# Replacements in a nanobody modelled against an Acetobacter ABM domain protein

## The starting design

The starting design was a 126-residue nanobody (VHH) for which no reliable position on the target could be predicted. The target was an ABM domain-containing protein from Acetobacter, possibly one domain of it.

Target: MSKIEVVAIVKVKPGKEAEAAAAMKACVEPSRAESTNHGYTPHRDLDNPDTLIFIERWDSREALQAHMETPHFRKMAAILEPLLAAPLSVHILQPL

Starting nanobody: QVQLQESGGGLVMTGGSLRLSCAVSGRTFSIKSLAWFRQAPGKEREFVSGMNPKGGNTYSADSVKDRFTISRDKTKNTVYLQMNSLKPEDTAVYYCAAEETIFGMFVINDWLYKYWGQGTQVTVSS

Predicted structure:
């Protein structure tokens, strides 16, 4: 089974990007500590300051689902929810 | 365990309205996201509208924005999709979905939802 790559797009309300980024950064170390994780890095879209993006690598879809049940993810999600301008978009990828 | 049961689908003329219902039962206190998805023949299942049952925040896909409204009756544990100004492209099987892991966040990707209803057919004719 191939590992999966994930792009998670987090669009936030104007003026909320710094607060969202802080919450996303706080989730990095605990997420990278998960045995199924092979990369977990928040990014800012340089052309769209209200768009933040996680680039992630996991063993499987099930690993990603389990990650979303962790206390560190749930803490980040609770902070992000009121900051979102749009639903979270999660893309599961394999190299061509 | 959460159980979802859709109802209210049927045949409707272009420009008409329908209200879909989704009865939610079981361990409803754990639900963090509720959403409607739809799947037309030959197409992938797509997000229609979602809500945070705790906070009341809602979001709808651009294709149905201003025409479809998600709502909830807390006393009946029922989620509704009010569909107005229906078009033939709205023809699809409509599914209610629920998820308990993402607190307060709406997700457009169907694979992230753990609980699904059986679906209800909506057919919009010319």
């Amino acid at each position: 089974m191939s590992k999966i790559e994930v792009v998670a797009i987090v669009k936030v309300k104007p003026g909320k990007e710094a607060e969202a980024a802080a919450a996303m950064k706080a989730c990095v170390e605990p997420s990278r500590a998960e045995s199924t994780n092979h990369g977990y890095t928040p990014h800012r879209d340089l052309d769209n300051p209200d768009t933040l993006i996680f680039i992630e690598r996991w063993d499987s879809r099930e690993a990603l689902q389990a990650h979303m049940e962790t206390p560190h993810f749930r803490k980040m999600a609770a902070i992000l929810e009121p900051l979102l301008a749009a639903p979270l978009s999660v893309h599961i990828l394999q190299p061509l | 365990q959460v159980q979802l049961q859709e109802s209210g689908g049927g045949l409707v003329m272009t420009g008409g309205s329908l209200r879909l219902s989704c009865a939610v039962s079981g361990r409803t206190f754990s639900i963090k996201s509720l959403a409607w998805f739809r799947q037309a023949p030959g197409k992938e299942r797509e997000f229609v509208s979602g809500m945070n049952p705790k906070g009341g925040n809602t979001y709808s896909a651009d294709s149905v924005k201003d025409r479809f409204t998600i709502s909830r009756d807390k006393t009946k544990n029922t989620v509704y999709l009010q569909m107005n100004s229906l078009k033939p492209e709205d023809t699809a099987v409509y599914y209610c979905a629920a998820e308990e892991t993402i607190f307060g966040m709406f997700v457009i990707n169907d694979w992230l939802y753990k609980y699904w209803g059986q679906g209800t057919q909506v057919t919009v004719s010319s």

Nothing was measured in a laboratory: all structures and outcomes were computed. Each mutant was compared with the parent sequence, meaning the best design up to that point. Numbering runs sequentially along each chain and follows no antibody scheme. All replacements were in the nanobody.

## F106V

Where F106V was made, predicted affinity climbed, and the mutant became the parent sequence. The nanobody now had a defined pose, in which CDR3 residue Val106 rested on target Pro87 and formed a main-chain hydrogen bond with target Leu88. The smaller, β-branched valine may have favored the extended backbone that such pairing needs.

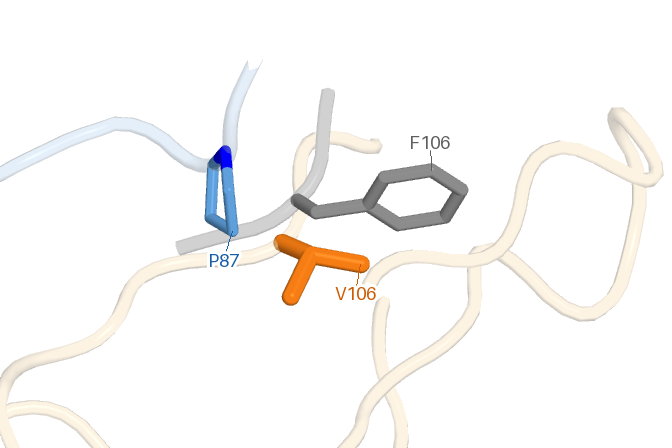
F106V beside target Pro87, with the old side chain gray, the new one orange and target residues blue. The close-ups each come from a single predicted structure, whose polar contacts are dashed; the description keeps to bonds found in a majority of the models.

## F103L+N109S

For predicted binding, F103L+N109S was harmful, and neither CDR3 replacement was kept. Phe103 had grazed target Met68, Phe73 and Ala77, whereas leucine lay against target Arg74. Ser109 retained asparagine's hydrogen bond to the backbone of target Val90 but lost the packing there. Either change could have loosened the fit.

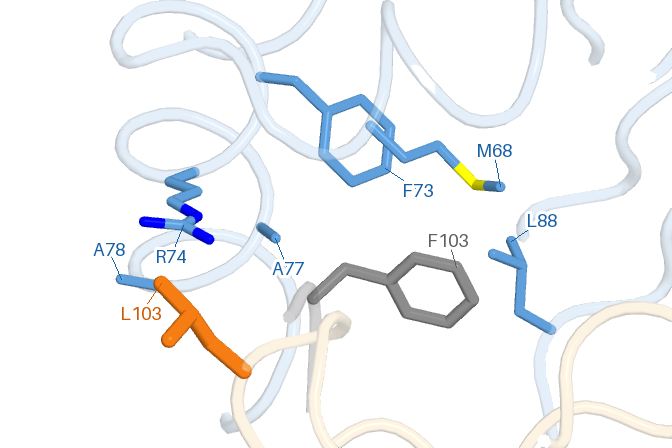
F103L among target Met68, Phe73, Arg74 and Ala77.

## Y59W+V106F+V107P

As a result of Y59W+V106F+V107P, computed affinity decreased sharply, and the mutant was dropped. No dependable pose remained. In the parent sequence, Tyr59 of CDR2 had covered target Ala85, Ala86 and Pro87, and Val107 had touched target Leu88. Restoring Phe106 undid the earlier replacement, while proline, which lacks an amide hydrogen, may have disturbed the neighboring backbone pairing.

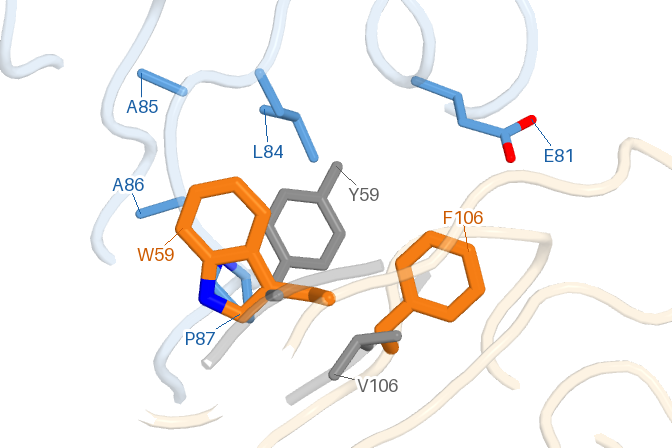
Y59W and V106F near target Ala85, Ala86 and Pro87.

## T101L

For the T101L mutant, predicted affinity stayed about level, so Thr101 remained in CDR3. Threonine had only brushed target Met68. Leucine reached target Gln65, but nanobody Ile108 lost its contact with target Pro87, which may have offset any gain.

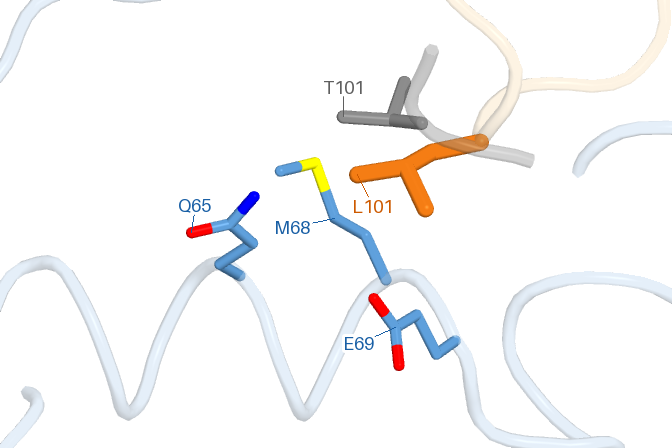
T101L near target Gln65, Met68 and Glu69.

## N57H+I102Q+N109M

The N57H+I102Q+N109M mutant was predicted to bind less strongly and was set aside. In CDR2, His57 preserved asparagine's hydrogen bond to target Glu81 and added contact with Pro82. Gln102 met target Arg74, whereas isoleucine had lain on Met68. Met109 packed against target Ser89 and Val90 but gave up the hydrogen bond to Val90. That loss was a plausible cause, though it was not isolated.

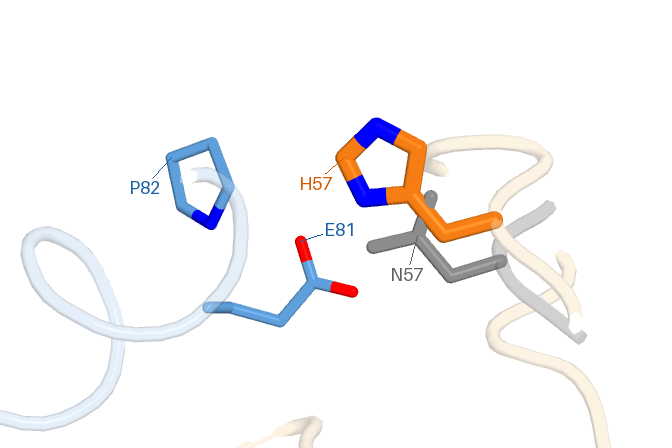
N57H beside target Glu81 and Pro82.

## Y59S+F103M+M105I

Where Y59S+F103M+M105I was made, modelled affinity was roughly preserved, and the parent sequence stood. Ser59 touched only Pro87 of the target's Ala85–Pro87 stretch, while Met103 settled against target Arg74 and Ala77. In CDR3, Ile105 occupied methionine's site among target Ala77, Glu81, Leu84 and Leu88. This largely nonpolar patch apparently accepted either hydrophobic side chain.

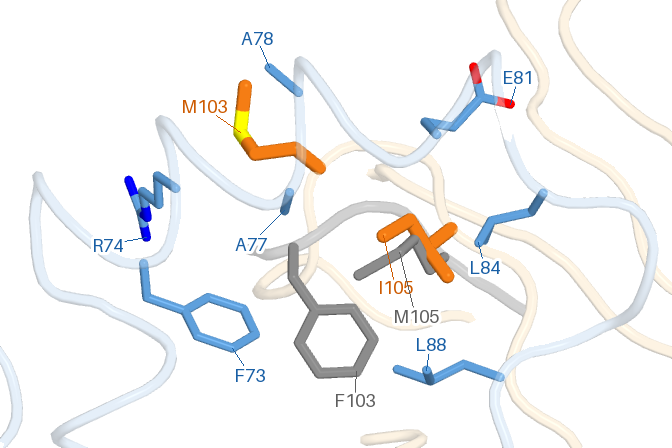
M105I and F103M near target Arg74, Ala77, Glu81, Leu84 and Leu88.

## I102R

For predicted binding, I102R was inconsequential, and it was not adopted. Arginine exchanged isoleucine's packing on target Met68 for contact and a salt bridge with Glu69. Surface ion pairs often gain little over interactions with water, which could explain the even trade.

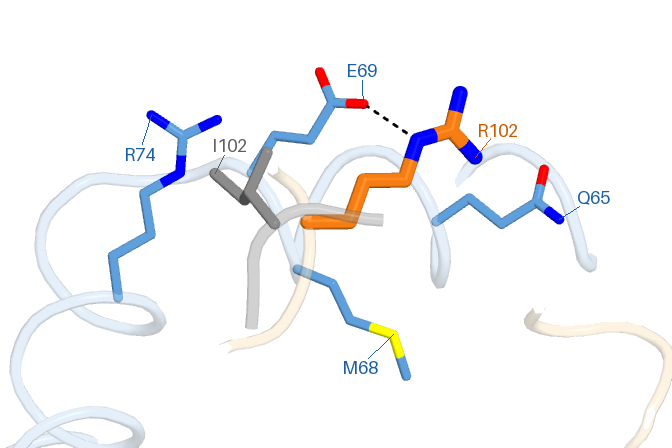
I102R near target Met68, Glu69 and Arg74.

## Y59D

As a result of Y59D, predicted affinity decreased steeply, and Tyr59 was retained. The nanobody no longer had a well-defined placement. Serine had been tolerated here alongside other replacements, so losing the ring was probably not the whole explanation. A carboxylate likely suited the nonpolar Ala85–Pro87 surface of the target poorly, particularly with target Glu81 nearby.

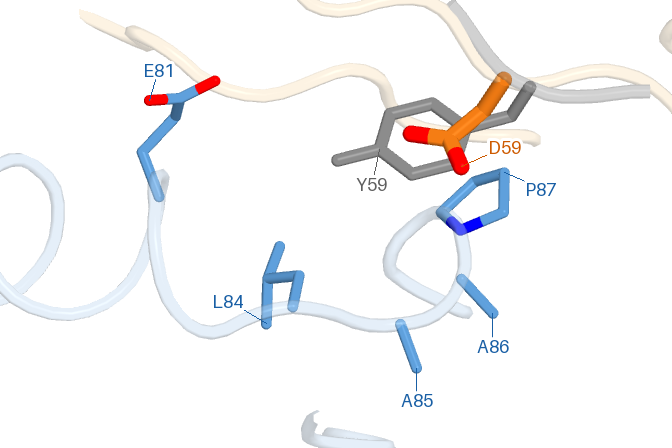
Y59D near target Glu81, Ala85, Ala86 and Pro87.

## F103I+N109I

For the F103I+N109I mutant, computed affinity fell, and the parent sequence was unchanged. The pose became uncertain, leaving no new contacts to interpret. Ile109 could not offer a side-chain hydrogen bond to target Val90, and Ile103 lacked the ring that had skimmed target Met68, Phe73 and Ala77. Their effects could not be separated.

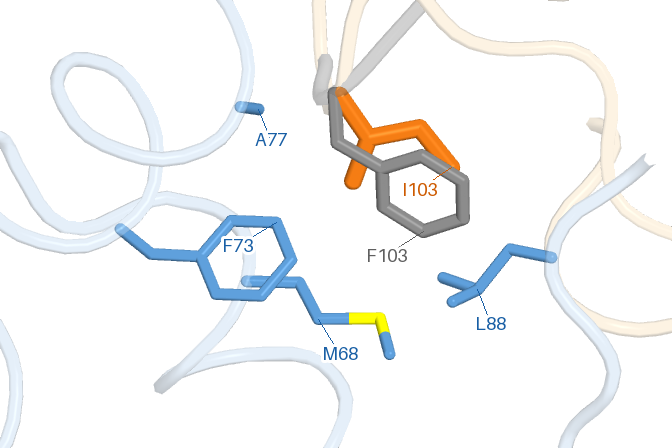
F103I near target Met68, Phe73 and Ala77.

## Y59D+T101K

The Y59D+T101K mutant was predicted to bind far less strongly and was discarded. Again, no convincing pose emerged. Y59D alone had produced a similar loss, so the only lesson about lysine, which replaced a threonine at the fringe of target Met68, was that it provided no rescue.

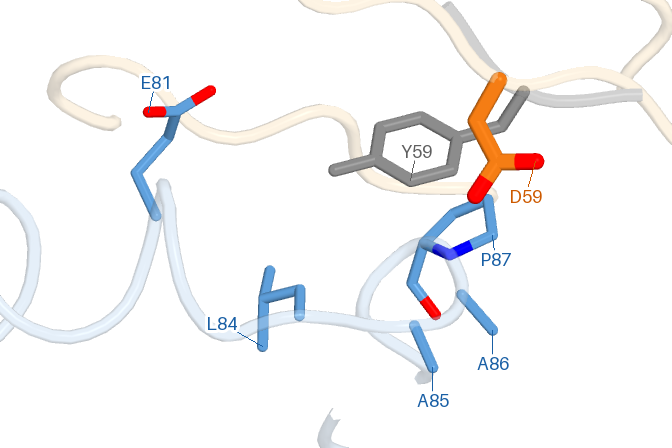
Y59D beside target Glu81 and the Leu84–Pro87 segment.

## S33T+N57R+M105I

Where S33T+N57R+M105I was made, predicted affinity climbed, and all three replacements entered the parent sequence. Arg57 turned the hydrogen bond with target Glu81 into a salt bridge and also packed against Pro82. Ile105 kept methionine's four target partners, and position 33 in CDR1 made no consistent contact before or after. Charge pairing was the most visible explanation, although N57R was never tested alone.

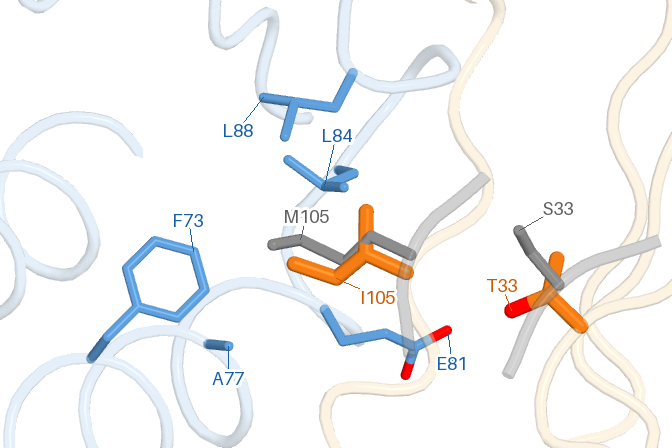
M105I and S33T, shown with target Ala77, Glu81, Leu84 and Leu88.

## I102R+V107S

For predicted binding, I102R+V107S was beneficial, and both replacements were carried forward. Ile102 had no stable contact in this background, and arginine merely grazed target Met68. Ser107 maintained valine's packing on target Leu88 and added a hydrogen bond to its backbone, while nanobody Trp111 gained contact with Met68. The earlier neutral result for I102R pointed toward the serine hydroxyl, but that test had used a different parent sequence.

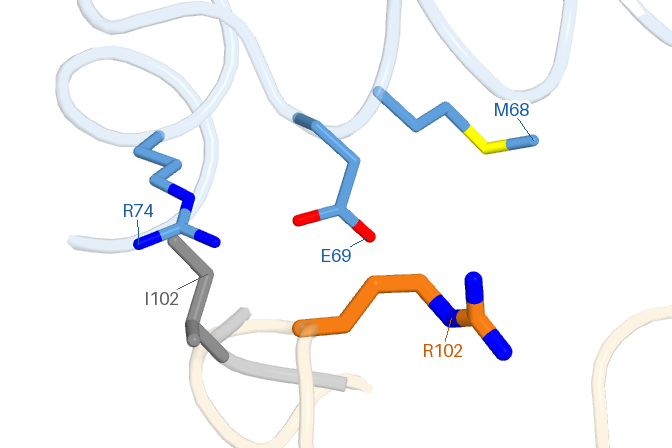
I102R shown with target Met68, Glu69 and Arg74.

## T101L+N109S+W111S

As a result of T101L+N109S+W111S, modelled affinity decreased greatly, and the mutant was rejected. Trp111 in CDR3 had packed against target Leu64, Met68, Val90 and Ile92, whereas serine made only glancing contact with Arg61, Val90 and Ile92. Ser109 kept both interactions with target Val90, and Leu101 leaned more firmly on target Glu69.

Elsewhere in the nanobody, Leu112 gained contact with target Val90, Tyr59 left target Ala85, and Arg57 approached the like-charged target Lys13. Removing the large indole from a hydrophobic patch was the likeliest cause of the loss.

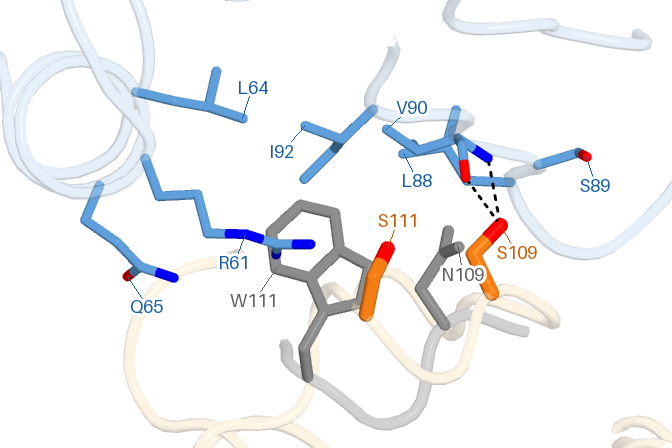
W111S and N109S near target Arg61, Leu64, Val90 and Ile92.

## Y59L+R102S+I105K

For the Y59L+R102S+I105K mutant, predicted affinity fell a long way, and none of the replacements was kept. The pose could no longer be assigned reliably. Lys105 introduced a charge where isoleucine had met target Leu84 and Leu88, a probable penalty despite nearby Glu81. Losing the Tyr59 ring or the light contact of Arg102 with target Met68 may also have contributed.

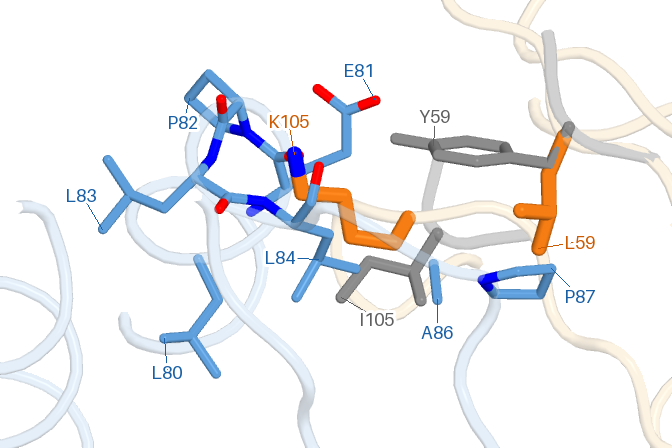
I105K and Y59L, laid onto the parent sequence's pose, near target Glu81, Leu84, Ala86 and Pro87.

## I105Y+V106E+W111I

The I105Y+V106E+W111I mutant was expected to bind much less strongly and was not retained. It had no trustworthy pose. Tyrosine may have crowded the target's Ala77–Leu88 patch, glutamate placed a charge at the backbone pairing with target Leu88, and isoleucine offered less surface than tryptophan to target Leu64, Met68, Val90 and Ile92. No single replacement could be blamed.

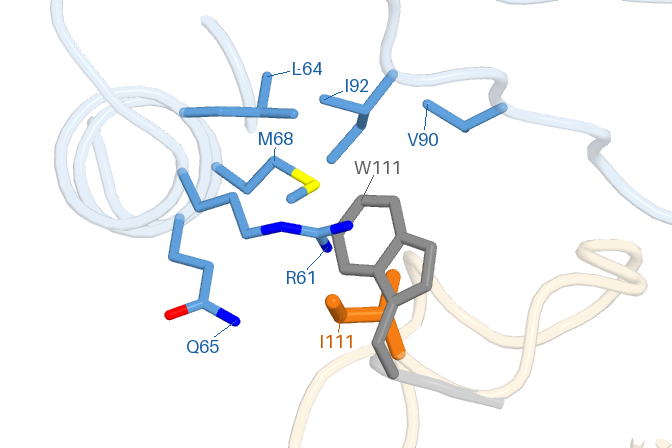
W111I, laid onto the parent sequence's pose, near target Leu64, Met68, Val90 and Ile92.

## I108N+N109S

Where I108N+N109S was made, predicted affinity was essentially preserved, and the parent sequence stayed in place. Like isoleucine, Asn108 in CDR3 contacted target Pro87 and Ser89 and formed a main-chain hydrogen bond with Leu88, an interaction that requires no particular side chain. Ser109 kept the hydrogen bond to target Val90 but lost packing, which nanobody Leu112 may have compensated for by contacting Val90.

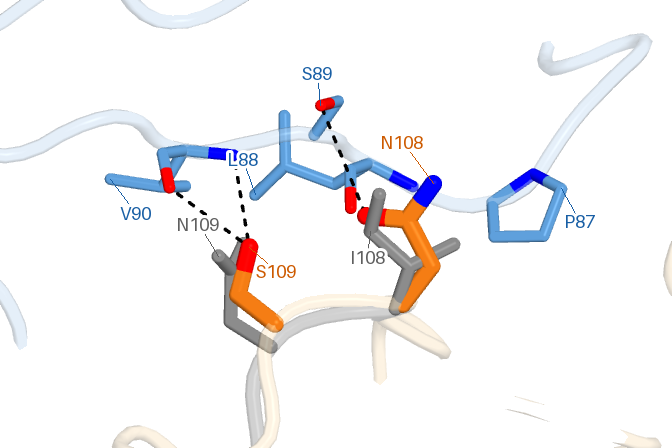
I108N and N109S along target Pro87, Leu88, Ser89 and Val90.

## The final design

The best design carried S33T+N57R+I102R+M105I+F106V+V107S. It was predicted to bind far better than the starting nanobody, with moderate confidence in the modelled interface.

Final nanobody: QVQLQESGGGLVMTGGSLRLSCAVSGRTFSIKTLAWFRQAPGKEREFVSGMNPKGGRTYSADSVKDRFTISRDKTKNTVYLQMNSLKPEDTAVYYCAAEETRFGIVSINDWLYKYWGQGTQVTVSS

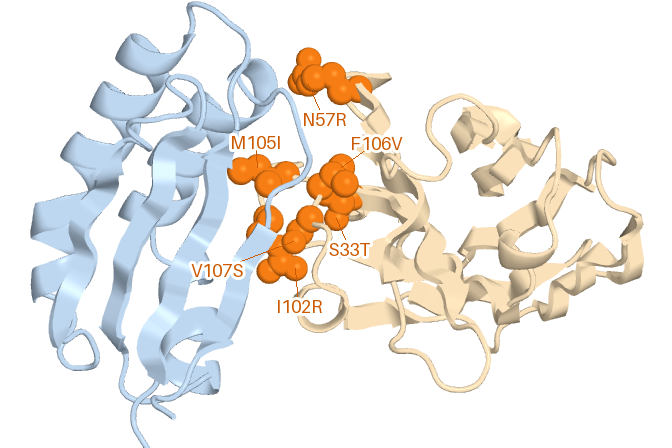
The final complex, with the target pale blue, the nanobody pale orange and side chains that differ from the start as orange spheres.

## What the predictions favored for this target

The predictions favored a CDR3 that ran along the target's Pro87–Val90 loop and strand and hydrogen-bonded to its backbone. Nanobody Val106 and Ile108 paired with Leu88 through their main chains, while Ser107 and Asn109 bonded to Leu88 and Val90. Valine was preferred to phenylalanine at 106, the only gain traced to a single replacement. Small polar side chains suited 107 and 109, and 108 accepted isoleucine or asparagine.

Hydrophobic side chains flanked this segment. The models favored isoleucine or methionine at 105 against target Ala77, Leu84 and Leu88, and tryptophan at 111 against target Leu64, Met68, Val90 and Ile92. Nanobody Phe103 and Leu112 added contacts with target Ala77 and Met68, respectively. Outside CDR3, Tyr59 covered target Ala85–Pro87, framework Phe47 met Pro87, and Arg57 and Asn52 engaged target Glu81. Single replacements at 101 and 102 mattered little.

The clearest thing to avoid was aspartate at 59. Combined replacements also argued, less directly, against lysine or tyrosine at 105, glutamate at 106, proline at 107, nonpolar residues at 109 and smaller side chains at 111. One potentially repulsive pairing, nanobody Glu99 near target Glu69, remained untested.